User: The target is a CYTH domain-containing protein from Desulfobacter.
Target sequence: MKEIERKFLLTKMPEIVLQSTICIRQGYISKSRDSVEIRLRQKGDAFFMTFKRGQGLVRDEAEIRINEADFDYLWPLTQGRQVEKHRSQATLEDGLTVEIDEFSGTLAGLFLCEVEFGDETQARTFVPPQWFGADVTEDSRYKNKSLAENGIPEN
Starting binder, a 64-residue minibinder: MTLSEELREELRELAEELADDDDDDDDDGGYGLRVLAAAAIGLPGSENGARLVAFIRRFVEEGR

Folding the sequences together gives this model.
Amino acid sequence: MKEIERKFLLTKMPEIVLQSTICIRQGYISKSRDSVEIRLRQKGDAFFMTFKRGQGLVRDEAEIRINEADFDYLWPLTQGRQVEKHRSQATLEDGLTVEIDEFSGTLAGLFLCEVEFGDETQARTFVPPQWFGADVTEDSRYKNKSLAENGIPEN
Amino acid sequence: MTLSEELREELRELAEELADDDDDDDDDGGYGLRVLAAAAIGLPGSENGARLVAFIRRFVEEGR
Repeated sequence: MKEIERKFLLTKMPEIVLQSTICIRQGYISKSRDSVEIRLRQKGDAFFMTFKRGQGLVRDEAEIRINEADFDYLWPLTQGRQVEKHRSQATLEDGLTVEIDEFSGTLAGLFLCEVEFGDETQARTFVPPQWFGADVTEDSRYKNKSLAENGIPEN
Repeated sequence: MTLSEELREELRELAEELADDDDDDDDDGGYGLRVLAAAAIGLPGSENGARLVAFIRRFVEEGR
């Protein structure tokens, strides 16, 4: 089953009950021209390094858990290609779960909200609350890798 | 836990191999692996050191 999600810009953090807030840091040791993508990721208290190569039919991926000391030691290698944010969960009045990302560091001022849907009809008929901004679901500039490498898109 | 001297030596060899694969080409596609291999020599003490070295070697040898 594929995830069905829509992504929206926010102008500020909403005044709603937020839960499960965690720190996320993601950065790329590799440059966009590299044949092997090397990514560091912190999700709360868990730290990972991933290697990814290939497109199309043949893909080669590996991931290892690393401890915080190793992550912090390697983290400076990602300077200039980093995403730092806090991710919170919340429940909308219709029962939908959303993840709200408040970016910091070089991406400070960016807020994104992702809504996960049970099916395509729900996603298509979803009426965003007034505090949602532009729908950027199909805008690849708002994917983490693009944000890390290119910064906040200028619209 | 600290990275073993045997693993540090292997990382040193990989870093030299990646540096010797230097070229005048602006985009050799190996920047991240080269920088990681060199930096990994000084890791504070990863319990996953052997896996890290194996992954670096795997992607150096198979990615070229």
Every structure and every effect on binding discussed here is a computer prediction, not a laboratory measurement. The first mutant is D26Q+L33E. D26 is a loop residue just grazing the target's R33, while L33, on the binder's second helix, packs against the target's V36, I38 and F51. Would D26Q+L33E make the binder better?

Expert: Probably not; it looks much worse, with far weaker binding predicted. The model can't place this mutant reliably, so there are no new contacts to read. The likely problem is E33, which puts a charge where leucine met a greasy surface, though the pair doesn't isolate it. The starting binder remains the working design.

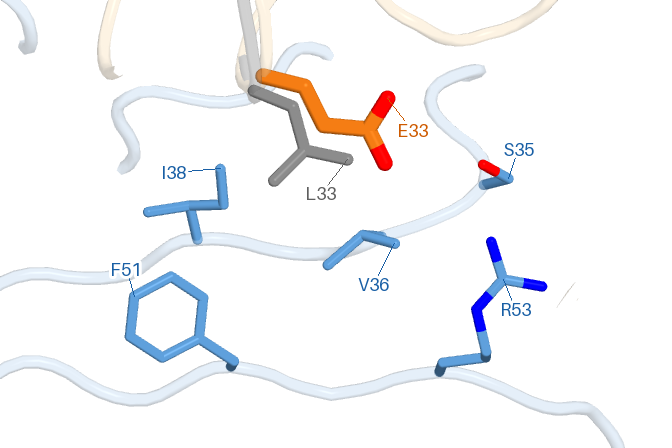
Close-up of L33E, with the old side chain in gray, the new one in orange and the target's S35, V36, I38, F51 and R53 in blue. Only one of the repeated predictions is pictured each time, with dashes for its possible hydrogen bonds; a bond that most other predictions lack is treated as absent in the text.

User: Next is L36D+L52W. L36, on the second helix, packs on the target's I38, M49, F51 and L74. L52, on the third helix, packs on M49 and F51. Does L36D+L52W strengthen or weaken the complex with the target?

Expert: It weakens it, by a large predicted margin. Again the model finds no dependable placement. D36 would set a negative charge among four largely hydrophobic target residues, and W52 is much bulkier than leucine; either could be to blame. The working design is unchanged.

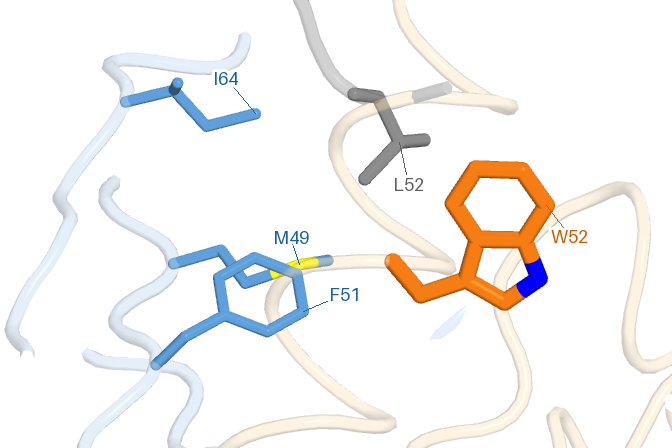
L52W laid onto the earlier design's pose, near the target's M49, F51 and I64.

User: Now L43I+F59L. L43, in the loop between the second and third helices, packs on the target's D70, Y73 and L74. F59, on the third helix, packs on V36, F51, R53, D60 and A62, and its backbone hydrogen-bonds to R53. Does the L43I+F59L variant enhance binding of the binder to the target?

Expert: No, it is predicted to reduce binding severely. I43 keeps all three of leucine's contacts, but L59 keeps only F51, and the hydrogen bond to R53 is gone. The binder's R51 and F55 also lose their packing on the target's I64. Leucine is smaller than phenylalanine and lacks its ring, so it probably can't cover the same patch. Neither edit is kept.

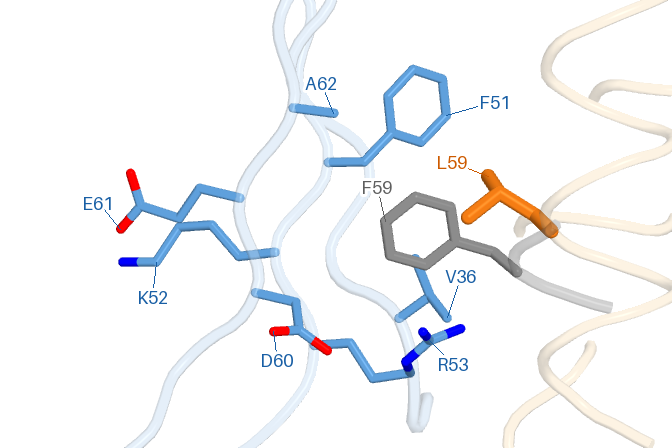
Close-up of F59L with the target's V36, F51, K52, R53, D60, E61 and A62.

User: L36Y+A39Y puts two tyrosines on the second helix. L36 has the hydrophobic contacts already described; A39 packs on the target's L77, and its backbone hydrogen-bonds to Y73. Assuming the L36Y+A39Y variant were built, would it beat the working design at binding the target?

Expert: Probably not; it would be expected to fall far short. No trustworthy pose emerges, so the new contacts are unknown. Tyrosine is larger than either residue it replaces, especially alanine, and crowding is a reasonable guess. The working design stands.

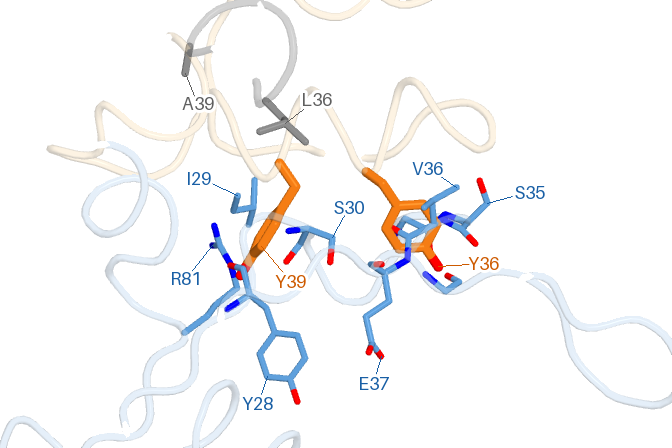
L36Y and A39Y laid onto the earlier design's pose, near the target's Y28, I29, S30, D34, S35, V36, E37, K52 and R81.

User: G30L+L43I comes next. G30 is a loop residue just before the second helix, with only a marginal contact to the target's D34. L43 packs on D70, Y73 and L74. Would G30L+L43I make the binder better?

Expert: Probably, yes; tighter binding is predicted, and both edits are carried forward. Yet the contacts don't explain it: L30 only skims D34 and S35, I43 repeats leucine's contacts, and the binder's L52 even loses its packing on F51. Nothing here separates the two edits.

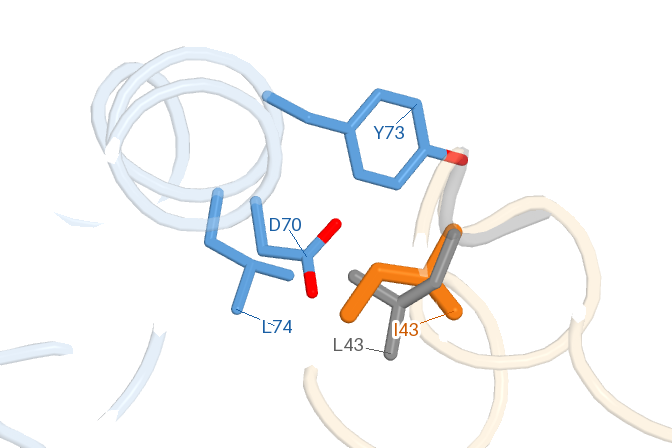
Close-up of L43I with the target's D70, Y73 and L74.

User: With those in place, consider L30F+I56S. L30 lightly touches the target's D34 and S35, while I56, on the third helix, packs on F51. Does L30F+I56S strengthen or weaken the complex with the target?

Expert: It weakens it, with a large predicted loss. F30 makes the same slight contacts as leucine, but S56 has little left of the packing on F51, and the binder's A39 lets go of L77. Serine is small and polar, so it likely makes a poor partner for F51. The working design keeps L30 and I56.

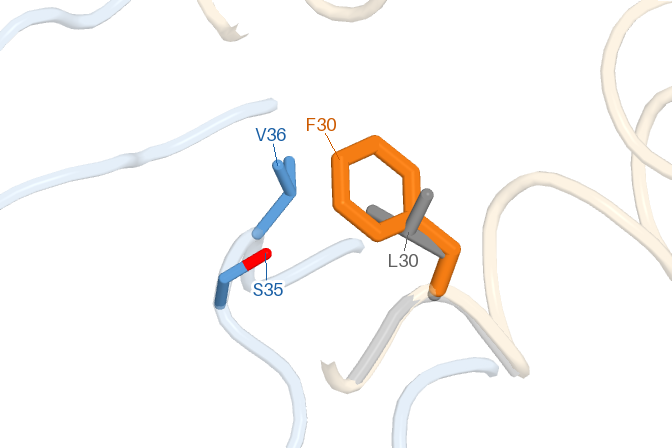
Close-up of L30F with the target's S35 and V36.

User: A39L+P44I enlarges A39, which packs on the target's L77 and hydrogen-bonds to Y73 through its backbone, and replaces P44, a loop residue packed on A69 and Y73. Does the A39L+P44I variant enhance binding of the binder to the target?

Expert: No, it is predicted to reduce binding sharply. The model has no confident placement for it. Leucine's extra bulk at 39 may be unwelcome, as tyrosine's may have been, but P44I could equally be responsible. Both edits are dropped.

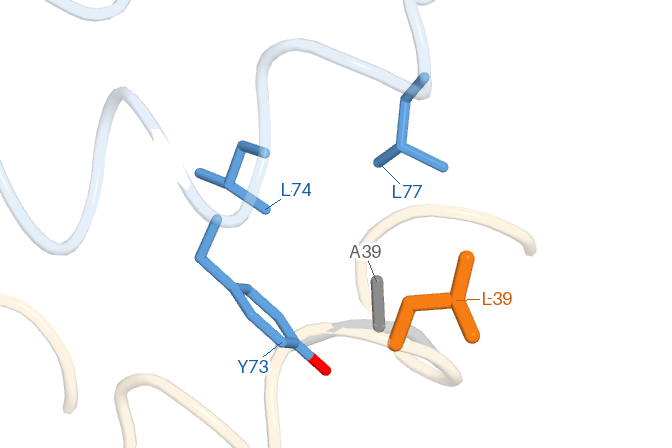
Close-up of A39L with the target's Y73, L74 and L77.

User: I43L+F55D restores the original leucine at 43, where isoleucine packs on D70, Y73 and L74. It also puts a charge at F55, a third-helix residue packed on the target's F51, A62 and I64. Assuming the I43L+F55D variant were built, would it beat the working design at binding the target?

Expert: Probably not; they'd be about even by prediction. L43 keeps the same contacts, and D55 still lies against F51 and I64, losing only A62. The binder's L52 regains F51, while A39 loses L77. Why a charge is tolerated at 55 isn't clear from these contacts. The working design stays as it was.

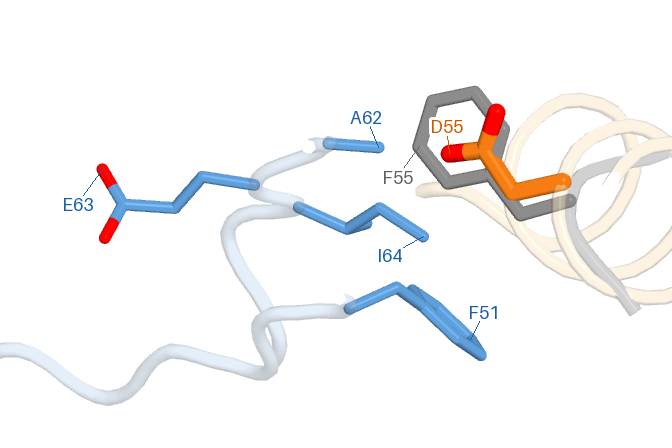
Close-up of F55D with the target's F51, A62, E63 and I64.

User: The same two positions change in I43N+F55W. I43 packs on the target's D70, Y73 and L74, and F55 on F51, A62 and I64. Would I43N+F55W make the binder better?

Expert: Probably not; it looks much worse in the predictions. W55 keeps all of phenylalanine's contacts. N43 gains a hydrogen bond to D70 and still packs on Y73, but loses L74. Nearby, the binder's S46 also bonds to D70, while P44 loses A69 and Y73 and A39 loses L77. A polar side chain at 43 may suit this partly greasy pocket poorly, though the edits weren't separated. Neither is adopted.

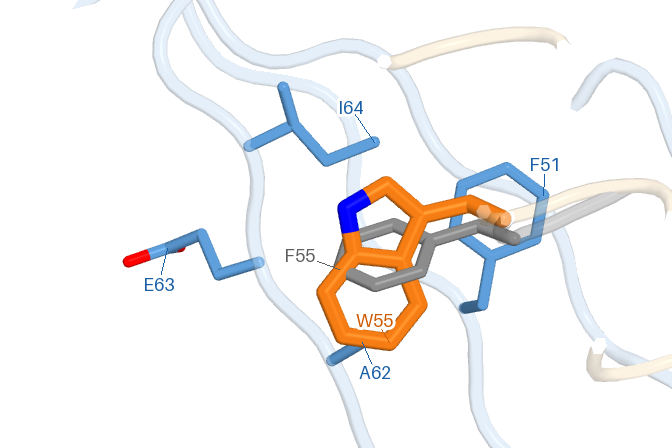
Close-up of F55W with the target's F51, A62, E63 and I64.

User: G42F+F59Q puts a ring at G42, near the end of the second helix, where glycine only brushes the target's Y73. It also removes the ring at F59, which packs on V36, F51, R53, D60 and A62. Does G42F+F59Q strengthen or weaken the complex with the target?

Expert: It weakens it, and the predicted drop is large. No reliable pose is available. Glutamine is polar and has no ring, so it is probably a poor replacement for F59, but the bulk added at 42 may also hurt. The working design is unchanged.

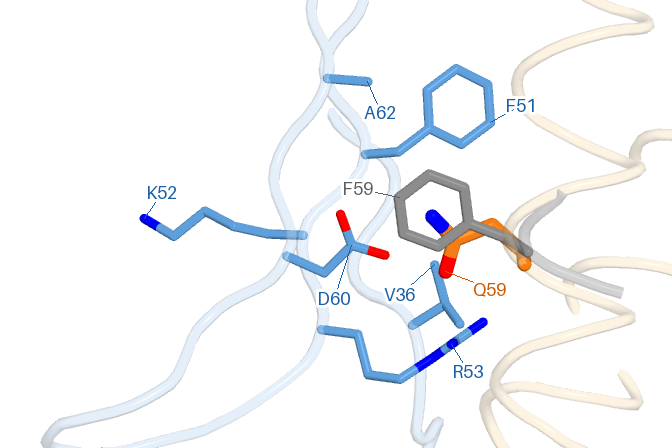
F59Q laid onto the earlier design's pose, near the target's V36, F51, K52, R53, D60 and A62.

User: In F55I+G63S, F55 again starts from packing on F51, A62 and I64. G63, near the end of the third helix, barely meets the target's R53. Does the F55I+G63S variant enhance binding of the binder to the target?

Expert: Yes, it is predicted to enhance binding, and both edits join the working design. I55 keeps F51 and A62 but gives up I64; S63 gains a hydrogen bond to R53. The binder's L52 packs on F51 again, and R58 bonds to the backbone of E61, while L33 loses F51 and F59 loses A62. The new polar contact at R53 may help, but the gain belongs to the pair.

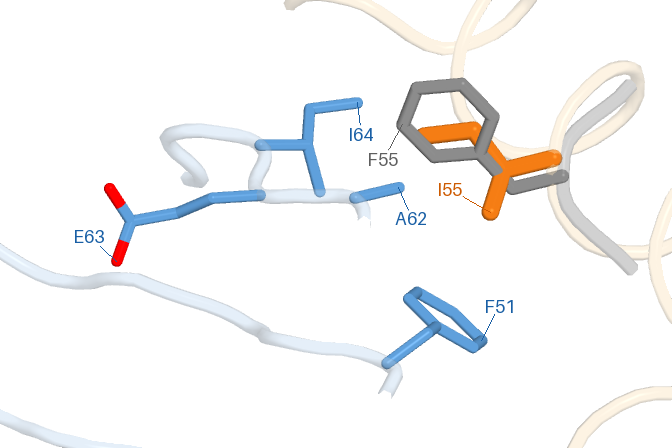
Close-up of F55I with the target's F51, A62, E63 and I64.

User: G32A+I43F adds bulk at two places. G32, on the second helix, hydrogen-bonds through its backbone to the target's D34; I43 now packs on D70 and Y73. Assuming the G32A+I43F variant were built, would it beat the working design at binding the target?

Expert: Probably not; it would be expected to fall short. A32 packs on the target's I29, S30 and I38 but loses the bond to D34. F43 adds L74 to its contacts, and the binder's V35 gains L77. More packing, then, doesn't bring a better prediction; the lost hydrogen bond is one possible cost. Both edits are set aside.

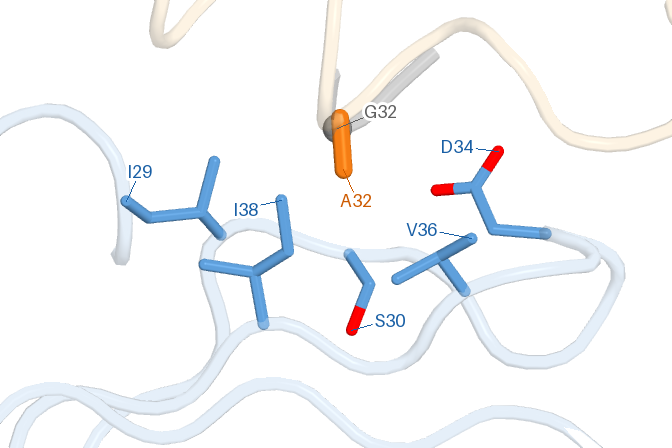
Close-up of G32A with the target's I29, S30, D34, V36 and I38.

User: S46R+S63D alters S46, a loop residue lightly touching the target's D70, and S63, which hydrogen-bonds to R53. Would S46R+S63D make the binder better?

Expert: Probably not; it looks worse in the predictions. R46 finds no steady partner. D63 bonds to S35 and packs on R53. Nearby, the binder's N48 swaps its bond to the backbone of R65 for one to D70 and gains I66, R51 shifts its bond from the backbone of E63 to that of R65, and P44 loses A69. With gains and losses so mixed, the contacts don't settle the cause. S46 and S63 stay.

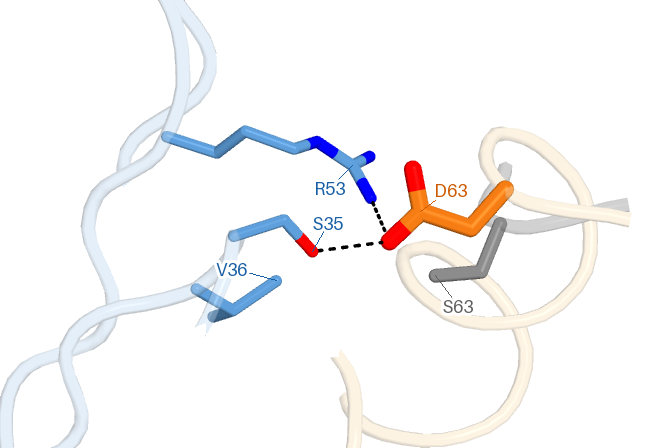
Close-up of S63D with the target's S35, V36 and R53.

User: P44I+I55V returns to P44, which packs on the target's A69, D70 and Y73, and trims I55, which packs on F51 and A62. Does P44I+I55V strengthen or weaken the complex with the target?

Expert: It weakens it, according to the prediction. The binder settles in a different pose: I44 now meets the target's I29 and I38, and V55 meets I66, D70, Y73 and L74. Because the whole arrangement moves, the loss can't be pinned on either side chain. The working design keeps P44 and I55.

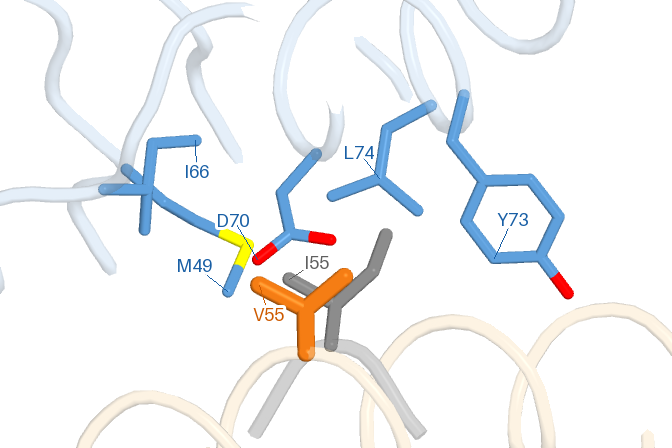
I55V in its new pose, with the old binder laid onto it, near the target's M49, I66, D70, Y73 and L74.

User: G29S+R51K is a gentler pair. G29, in the loop before the second helix, makes backbone hydrogen bonds with the target's S35. R51, on the third helix, packs on I64 and hydrogen-bonds to the backbone of E63. Does the G29S+R51K variant enhance binding of the binder to the target?

Expert: No, predicted binding is essentially unaltered. S29 keeps the backbone bonds, and K51 keeps I64 while losing the bond to E63. Lysine preserves arginine's positive charge, which may be part of why the swap is tolerated. With no gain, neither edit is carried forward.

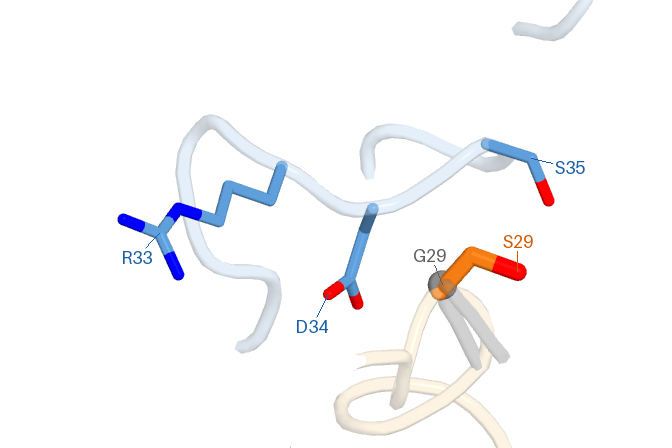
Close-up of G29S with the target's R33, D34 and S35.

User: L33E+L52I changes L33, which packs on the target's V36 and I38, and L52, which packs on M49 and F51. Assuming the L33E+L52I variant were built, would it beat the working design at binding the target?

Expert: Probably not; it would be expected to fall far short. E33 still packs on V36 and I38 but sits near D34, which is also negative. I52 keeps M49 and loses F51. Elsewhere, P44 loses A69 and R51 loses its bond to E63. Repulsion between E33 and D34 is a likely contributor, though L52I may share the blame. Both edits are rejected.

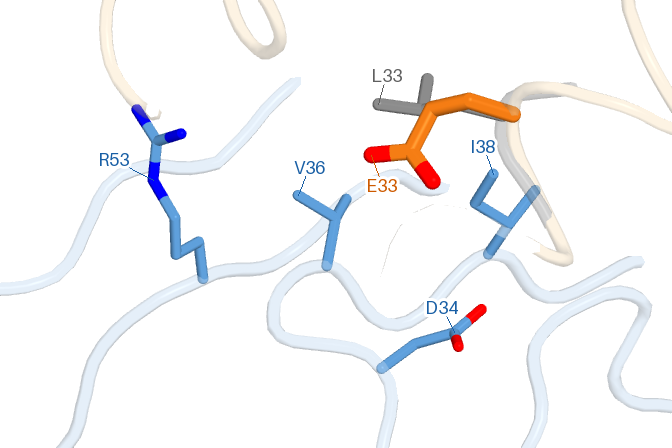
Close-up of L33E with the target's D34, V36, I38 and R53.

User: Which design comes out on top?

Expert: The working design with G30L, L43I, F55I and G63S, which is predicted to be far better than the start.
Best design: MTLSEELREELRELAEELADDDDDDDDDGLYGLRVLAAAAIGIPGSENGARLVAIIRRFVEESR

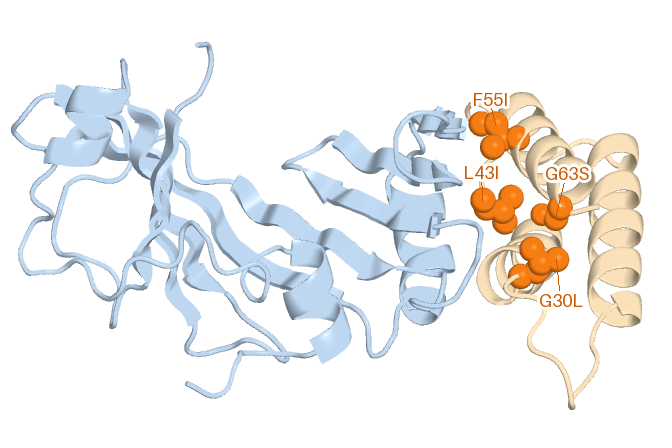
The whole final complex, with the target in pale blue, the binder in pale orange and the side chains that differ from the start as orange spheres.

User: So what does this target want from a binder?

Expert: The predictions favor a greasy core on two helices, facing the target's V36, I38, M49, F51 and L74. Keep leucine at 33, 36 and 52, isoleucine at 56 and phenylalanine at 59; every replacement tried there sits in a losing pair. Avoid acids at 33 and 36 especially, bearing in mind that their partners may share the blame.

Near Y73 and L77, small A39 is the safer choice, since both larger residues tried there come in losing pairs. Leucine or isoleucine suits 43, while asparagine and phenylalanine appear only in losing pairs. P44 is also best kept, with the same caution. Position 55 is more forgiving: isoleucine is in the best design and aspartate comes out even in its pair, but tryptophan and valine fare badly in theirs.

Around the rim, polar contacts complete the fit: backbone bonds from G29 and G32 to S35 and D34, R51 to the backbone of E63, R58 in a salt bridge with D60, and S63 to R53. Serine at 29 and lysine at 51 look tolerable together. E62 lies near D60, a pairing of like charges that no mutant here tests.